# Interface mutations in a minibinder against RsfS

The target is the bacterial ribosomal silencing factor RsfS.

Target sequence: MQLNKMQRLVIDALEDAKAQDIKVFDTTELTSLFDRVIIASGTSNRQTRAIARSVYDAVREQGLEVLSLEGEDTGEWVVLDLGDIVVHCMQPAIRQYYHLEAIWGEKPVKVKLLPQSQLVPPVNQGFDPMQPFNDE

Starting binder sequence: DEELQKIAFEVLKLELEIANKILDKYKAAGGDKKISALLKKEVKKEFGELEKKIKKIFSSEESKQRFQNEINVGEWYQKRLLRQ

In silico complex, binder last:
């Protein structure tokens, strides 16, 4: 499948699952491992897993391979490796903590998005990245 | 903690730099299957050294939990490099 078609498929699957703050970056000048990074957010661990699963299912429905799916157990940061495209599904606080756009964000790709997909979800107050798995 | 955040971000940057360094060596060798054993050794060496440095900063079980994302990203890069 051509890169632009796969990119659209991923974005559509993210939007179908109501992902927010979708950003697309051209990474070809930063590495040869992949050509695109797509970053999107869910408002909870459960939704973050759901938007990743929506992408996974859409890609597999097209008969395409998913090389890996990592981080699903916590739902804070789920990474799908599609080969030419790497998709980061992140809670807003984790996204703010790691500043992935400072690494990948030099060449944004303009894409058509639904208005809801452009919303930036709030970072939850009281979130502590030092204790992502509280003991009760 | 702002200091720990800076360290975490720098680890992510180093992982990309290490991956690119290894890729450059692989490309310079012509991408030959004969170098796959050397690629595996280089991946283990470079990412192993990074992991040791991370563990020196945090020597407790709590530290392992705090750095799990960075470790996972490093493992992802290693798997991806070995598919070359």
């Amino acid at each position: 499948m051509q890169l632009n078609k796969m990119q659209r498929l991923v974005i559509d699957a993210l939007e179908d699952a109501k992902a927010q703050d979708i950003k697309v970056f051209d990474t070809t000048e930063l590495t040869s491992l992949f050509d695109r990074v797509i970053i999107a957010s869910g408002t909870s661990n459960r939704q973050t897993r759901a938007i990743a699963r929506s992408v996974y299912d859409a890609v597999r429905e097209q008969g395409l391979e998913v090389l890996s799916l990592e981080g699903e157990d916590t739902g804070e940061w789920v990474v799908l490796d599609l080969g030419d495209i790497v998709v980061h599904c992140m809670q807003p606080a984790i996204r703010q903590y790691y500043h992935l756009e400072a690494i990948w964000g030099e060449k944004p790709v303009k894409v058509k998005l639904l208005p809801q997909s452009q919303l930036v979800p709030p970072v939850n107050q009281g979130f502590d990245p030092m204790q992502p798995f509280n003991d009760e | 903690d702002e200091e720990l955040q800076k360290i975490a971000f720098e680890v992510l940057k180093l992982e990309l730099e290490i991956a690119n360094k290894i890729l450059d060596k692989y490309k310079a060798a012509g991408g030959d299957k004969k170098i796959s054993a050397l690629l595996k050794k280089e991946v283990k060496k470079e990412f192993g050294e990074l992991e040791k440095k991370i563990k020196k900063i945090f020597s407790s079980e709590e530290s392992k939990q705090r750095f799990q994302n960075e470790i996972n990203v490093g493992e992802w890069y290693q798997k991806r490099l070995l598919r070359q």

All structures are computed models of the target with its binder, and all binding outcomes are predictions drawn from them, not measurements.

## Contacts at target L33 and Y97 to I103

Under A19I+L81V, the predicted affinity falls far below that of the starting design, which remains the parent. Binder A19 in helix 1 and L81 in helix 3 each only graze target L33 in the parent. The mutant cannot be placed reliably on the target. Both new side chains are β-branched and may suit a helix poorly, but their effects cannot be separated.

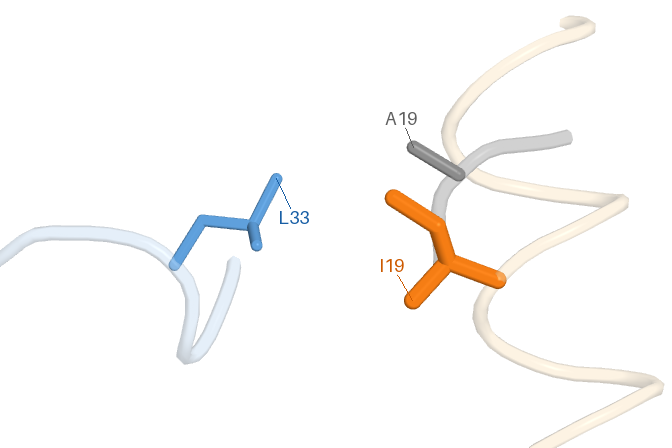
A19I is overlaid on the parent's pose near target L33, with the old side chain gray, the new one orange and the target residue blue. The close-ups each come from a single predicted structure, whose polar contacts are dashed; only those that persist from model to model count as bonds in the text.

For F9L+K13L, the prediction is reduced binding. In helix 1, binder F9 rests against target H99, A102 and I103, and binder K13 against I103. L9 keeps A102 and I103 but gives up H99, L13 hardly reaches I103, and binder Q5 loses its hydrogen bond to H99. Thinner coverage of this patch may account for the loss.

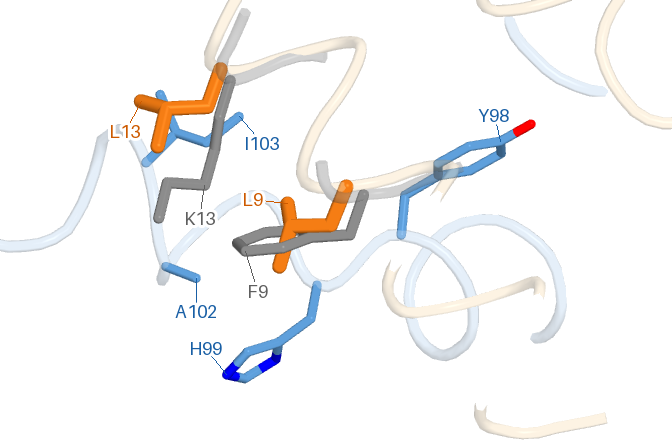
F9L+K13L is shown with target Y98, H99, A102 and I103.

Binding is evaluated for F9V+E70V, which neither helps nor hurts in the model. Binder V9 shifts to target Y98, while position 70 in binder helix 3 loses its hydrogen bond and most of its packing with that tyrosine. Binder R66 gains hydrogen bonds to target Y97 and Y98, possibly in compensation. The pair is not kept.

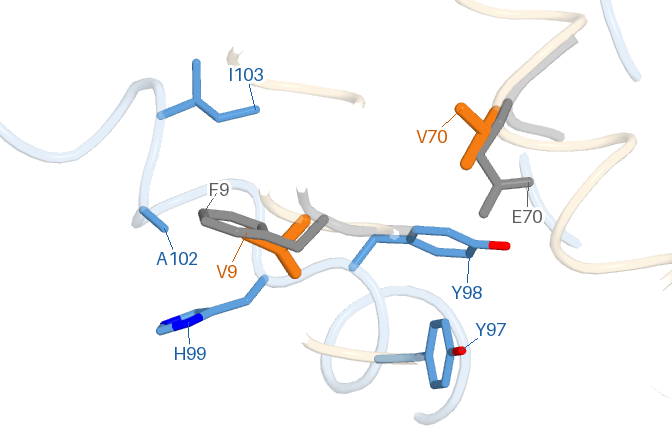
F9V+E70V is shown with target Y97, Y98, H99, A102 and I103.

L23Q, compared with the parent, produces equivalent predicted binding. Glutamine at this helix 1 position lies against target L33 as leucine does, which suggests that the contact does not need a fully hydrophobic partner. The parent is unchanged.

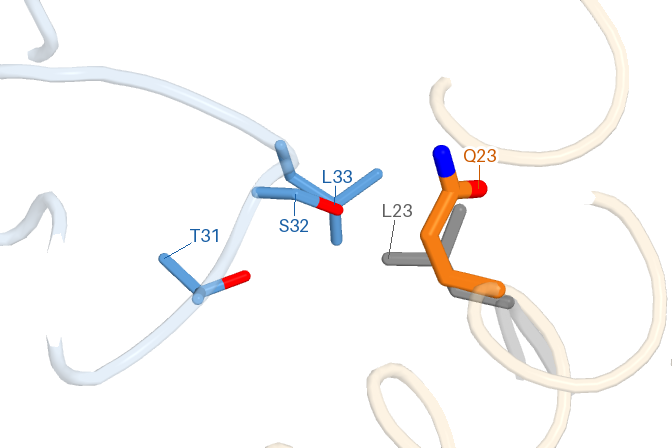
L23Q is shown beside target T31, S32 and L33.

If Q5L is applied, binding is expected to drop sharply. Binder Q5, early in helix 1, packs against target Y97 and hydrogen-bonds to the Y97 backbone and to H99. The leucine side chain cannot form such bonds, and the mutant has no dependable bound arrangement. The site appears to need a polar group.

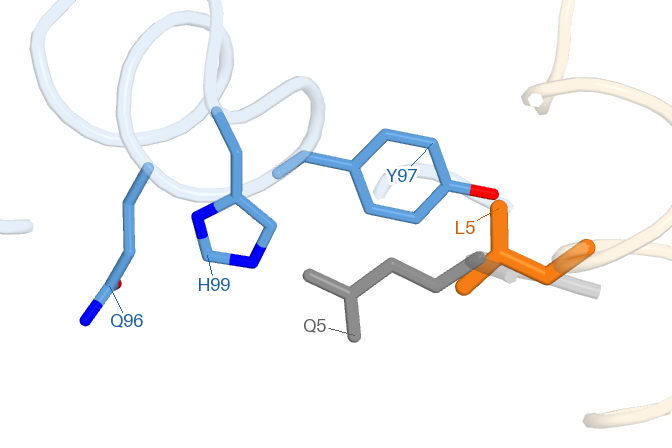
Q5L is overlaid on the parent's pose with target Q96, Y97 and H99.

## Helix 3 and the neighboring face of helix 1

Binding is examined for V73M+R80H, and the computed result is a large loss relative to the parent. Binder V73 contacts target W77. Binder R80 forms a salt bridge with target D81 and hydrogen bonds to the backbone of target L33 and G83. The mutant yields no reliable complex. A shorter, mostly neutral histidine is unlikely to sustain that network, though methionine may also crowd W77.

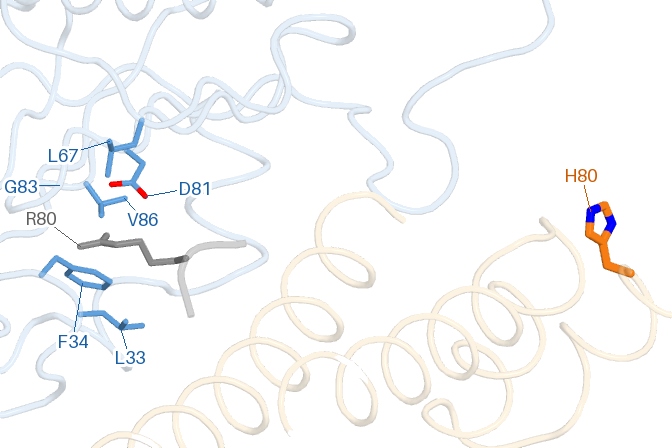
R80H is overlaid on the parent's pose among target residues including L33, D81 and G83.

Under L23Q+E70L, the predicted affinity rises greatly, and this mutant becomes the parent. Binder Q23 still contacts target L33, and binder L70 packs against target Y98 without the hydrogen bond that glutamate makes. Binder Q5 adds a hydrogen bond to the target Q96 backbone, and binder Q65 now meets target T74 and E76.

Because L23Q alone is neutral, the gain most likely comes from E70L, although the two may cooperate. Leucine plausibly covers the aromatic ring without the cost of burying a charge. The shorter valine in F9V+E70V scarcely reaches Y98, so removing the charge may not be enough.

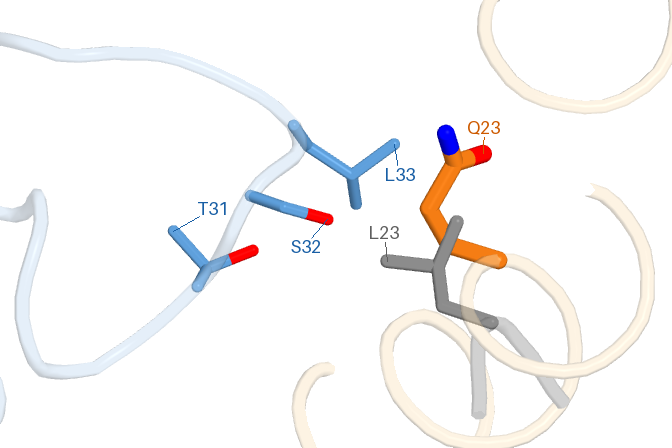
L23Q, from L23Q+E70L, is shown with target T31, S32 and L33.

For E75Y, the prediction is no real change in binding. Both glutamate and tyrosine at this helix 3 position only brush target E70, so the ring finds no new surface to cover. The mutation is not carried forward.

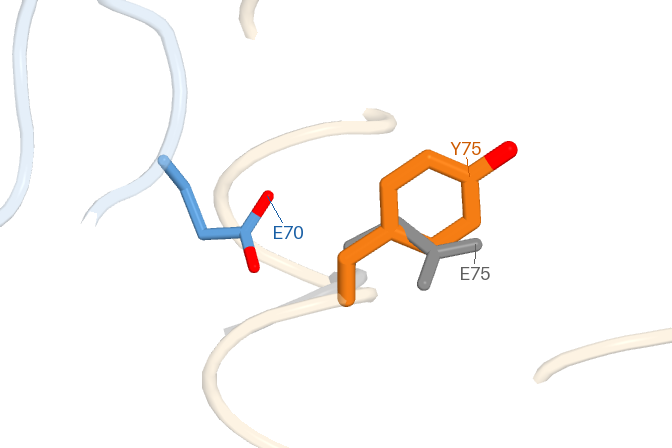
E75Y is shown next to target E70.

Evaluation of K27G+Y77F shows that it hurts predicted binding. Binder K27 in helix 1 has marginal contact with target S32, and glycine has no persistent contact. Binder F77 keeps the tyrosine's packing against target L33. Elsewhere, binder W76 loses target H88 and binder R80 loses target L67. Glycine may loosen the helix, but a role for the missing hydroxyl cannot be excluded.

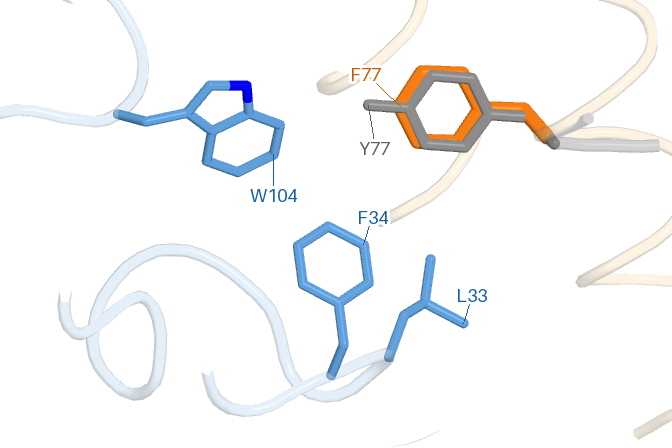
Y77F is shown with target L33, F34 and W104.

When A19E+W76K is examined, the result is a large loss in predicted binding. In the parent, binder W76 covers target F34, V79, D81, V86 and H88 and hydrogen-bonds to D81, while binder A19 sits at the edge of target L33. Modeling gives no trustworthy placement for the mutant. Both mutations bring charge to largely nonpolar surroundings, and either could be responsible.

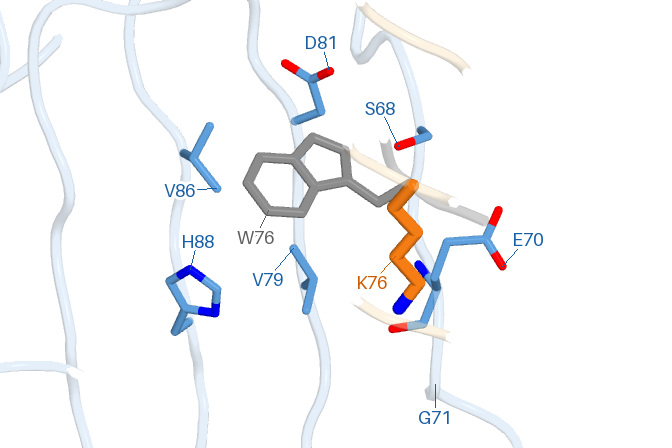
W76K is shown among target residues including V79, D81, V86 and H88.

Q23F, compared with the parent, produces looser predicted binding. The ring keeps the contact with target L33 and adds S32, while binder W76 loses target H88. The local contacts do not explain the decline. Since leucine and glutamine are both accepted, a bulky ring may slightly disturb how the binder sits.

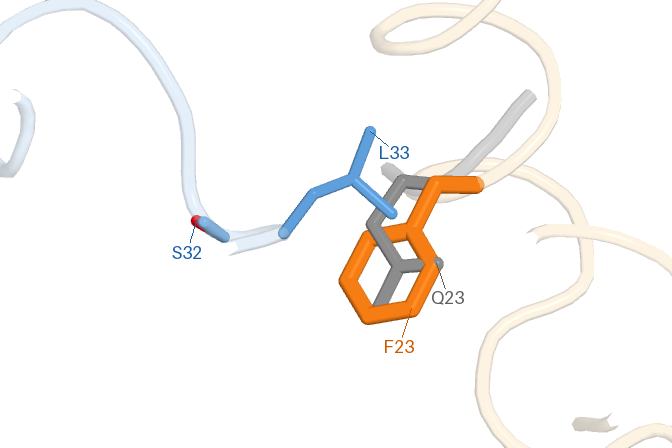
Q23F is shown beside target S32 and L33.

## Around target Y97 and Y98

If F9Q is applied, binding is expected to stay flat. Binder Q9 leaves target H99, A102 and I103, and instead contacts Y98 and hydrogen-bonds to the Y97 backbone. Binder Q5 loses its bond to the target Q96 backbone. The exchanges appear to balance, and the parent keeps F9.

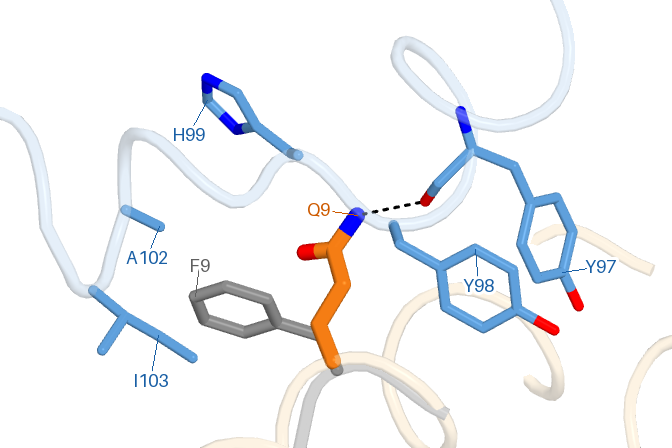
F9Q is shown with target Y97, Y98, H99, A102 and I103.

Under L4M+L70Y, the modeled affinity drops steeply. Binder position 4, in helix 1, only skims target Y97 with either side chain. Binder Y70 still contacts target Y98, and binder A8 gains Y97, but binder R66, N69 and W76 lose packing against target Y98, E76 and H88, respectively. Tyrosine may be too large for the space that leucine fills, although no mutant isolates it from L4M.

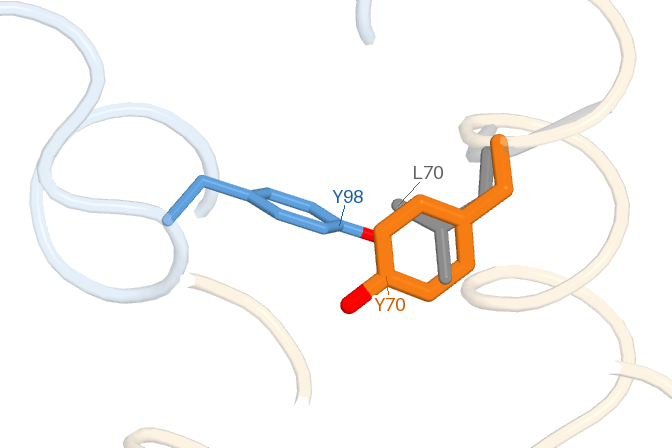
L70Y is shown against target Y98.

## Helix 3 along the target strands

For N72T+L81F, the prediction is essentially unchanged binding. Both helix 3 positions turn glancing contacts into packing, binder T72 with target E70 and binder F81 with target L33. However, binder W76 loses target H88, binder R80 loses packing with target L33 and L67, and binder E75 approaches the like-charged target E70. These changes seem to cancel, and the pair is not kept.

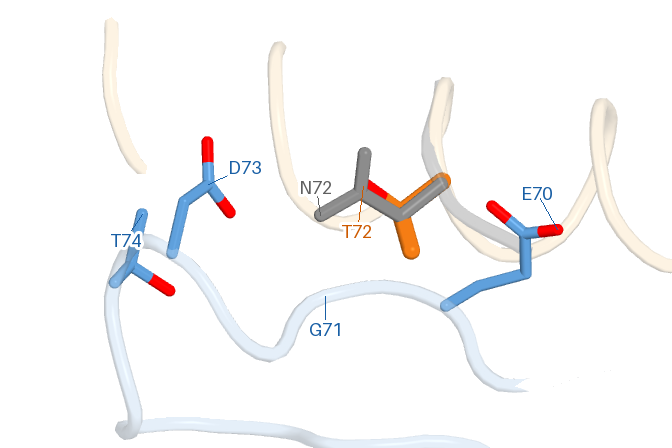
N72T is shown with target E70, G71, D73 and T74.

Binding is evaluated for W76M, which helps in the model and is carried into the new parent. Binder M76 retains packing with target V79, D81 and V86, while giving up F34, H88 and the hydrogen bond to D81. Binder Q65 gains a hydrogen bond to target T74, and binder N72 packs against target E70. Against this, binder E75 nears that same glutamate, and binder R66 loses its salt bridge to target E76 and its packing with Y98.

The contacts alone do not clearly account for the gain. A flexible, nonpolar side chain may let helix 3 settle better on the strands. Lysine is also flexible but is charged, which would fit the predicted loss with A19E+W76K.

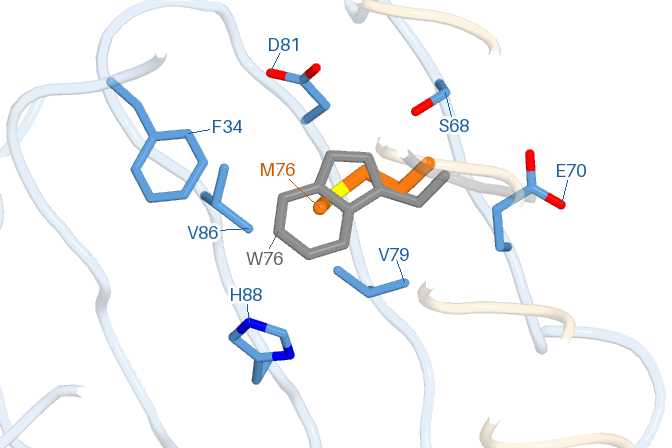
W76M is shown among target residues including F34, V79, D81, V86 and H88.

## The starts of helices 1 and 3

Q5R+N69H, compared with the parent, produces equivalent predicted binding. Binder R5 still packs against target Y97 and bonds to it through its own backbone, but trades the bonds to the Q96 and Y97 backbone for one to H99. Binder H69 preserves hydrogen bonds to target E76 and Y98 and adds contact with I94. Nearby, binder Q65 loses target T74, and binder R66 exchanges a bond to target Y98 for one to Y97. Both replacements appear to preserve the polar roles of their sites, but neither is kept.

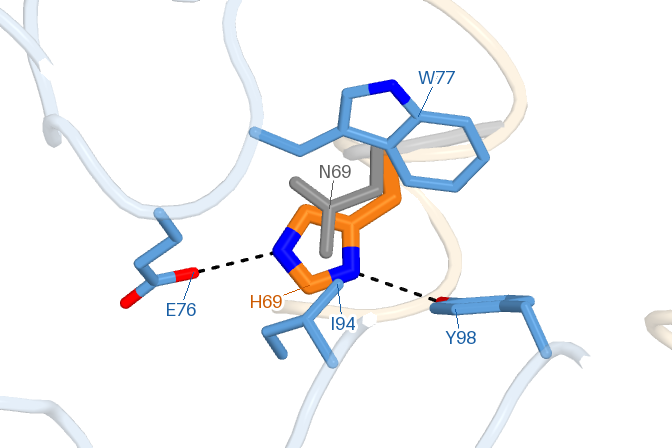
N69H is shown with target E76, W77, I94 and Y98.

If F9M is applied, predicted binding stays level, and the parent is retained. Methionine contacts target Y98 and H99 in place of H99, A102 and I103, and binder N69 loses its packing with target E76. As with F9Q, position 9 seems able to use either part of this patch.

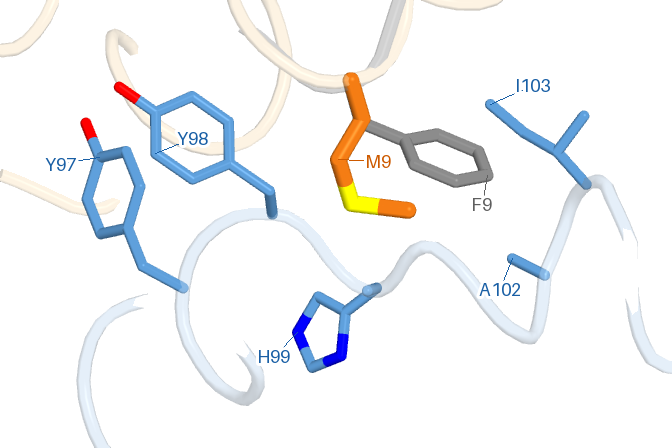
F9M is shown with target Y97, Y98, H99, A102 and I103.

Binding is examined for L12M+Q65P, and the computed result is parity with the parent. Binder M12 keeps target W77 and Y98 and also reaches I103. Binder P65, in helix 3, loses the hydrogen bond to target T74 and makes only faint contacts, while binder R66 regains its salt bridge with target E76 and its packing with Y98. Gains may offset losses, and the pair is not adopted.

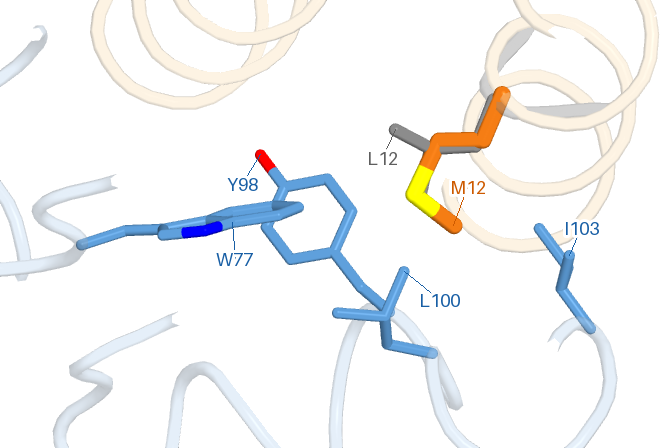
L12M is shown with target W77, Y98, L100 and I103.

Under Q5R+F9L, the predicted affinity holds about steady, and the parent stands. Binder R5 stays on target Y97 without the glutamine's bonds to the target backbone. Binder L9 contacts target A102 and I103 but not H99, and binder Q65 loses its bond to target T74. Tolerance of F9L here points to K13L as the cause of the earlier loss with F9L+K13L, though the backgrounds differ.

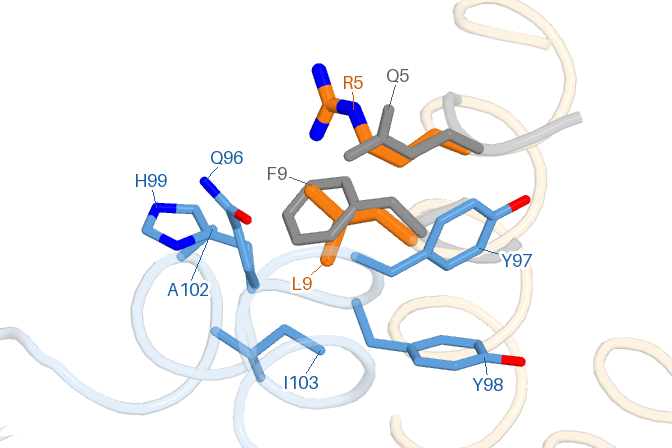
Q5R+F9L is shown with target Q96, Y97, Y98, H99, A102 and I103.

## The complete interface

The best design of the series carries L23Q+E70L+W76M. Its interface is modeled with confidence, and its predicted binding is far better than that of the starting design.

Final binder sequence: DEELQKIAFEVLKLELEIANKIQDKYKAAGGDKKISALLKKEVKKEFGELEKKIKKIFSSEESKQRFQNLINVGEMYQKRLLRQ

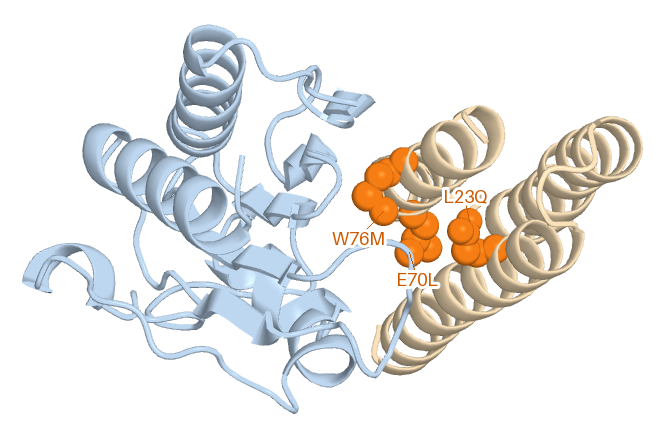
The final complex has the target in pale blue and the binder in pale orange, with the side chains of L23Q+E70L+W76M as orange spheres.

The predictions favor medium-sized nonpolar side chains at two helix 3 sites: leucine at binder position 70, against target Y98, and methionine at position 76, over target V79 and V86. Binder L12 and V73 against target W77, L16 against target W104, and Y77 against target L33 and F34 extend this hydrophobic surface.

Around it, the favored designs keep polar anchors. Binder position 5 takes glutamine or, in the pairs tested, arginine beside target Y97. Position 69 takes asparagine or histidine to bond with target E76 and Y98. Binder R80, paired with target D81, and binder K13, against target I103, appear worth retaining, though the evidence comes from double mutants. Binder position 9 accepts varied side chains, and position 23 accepts leucine or glutamine.

The predictions disfavor leucine at binder position 5 strongly, and phenylalanine at 23 more moderately. With less certainty, because the mutations come in pairs, they also argue against tyrosine at 70, charges at 19 and 76, β-branched residues at 19 and 81, and glycine at 27.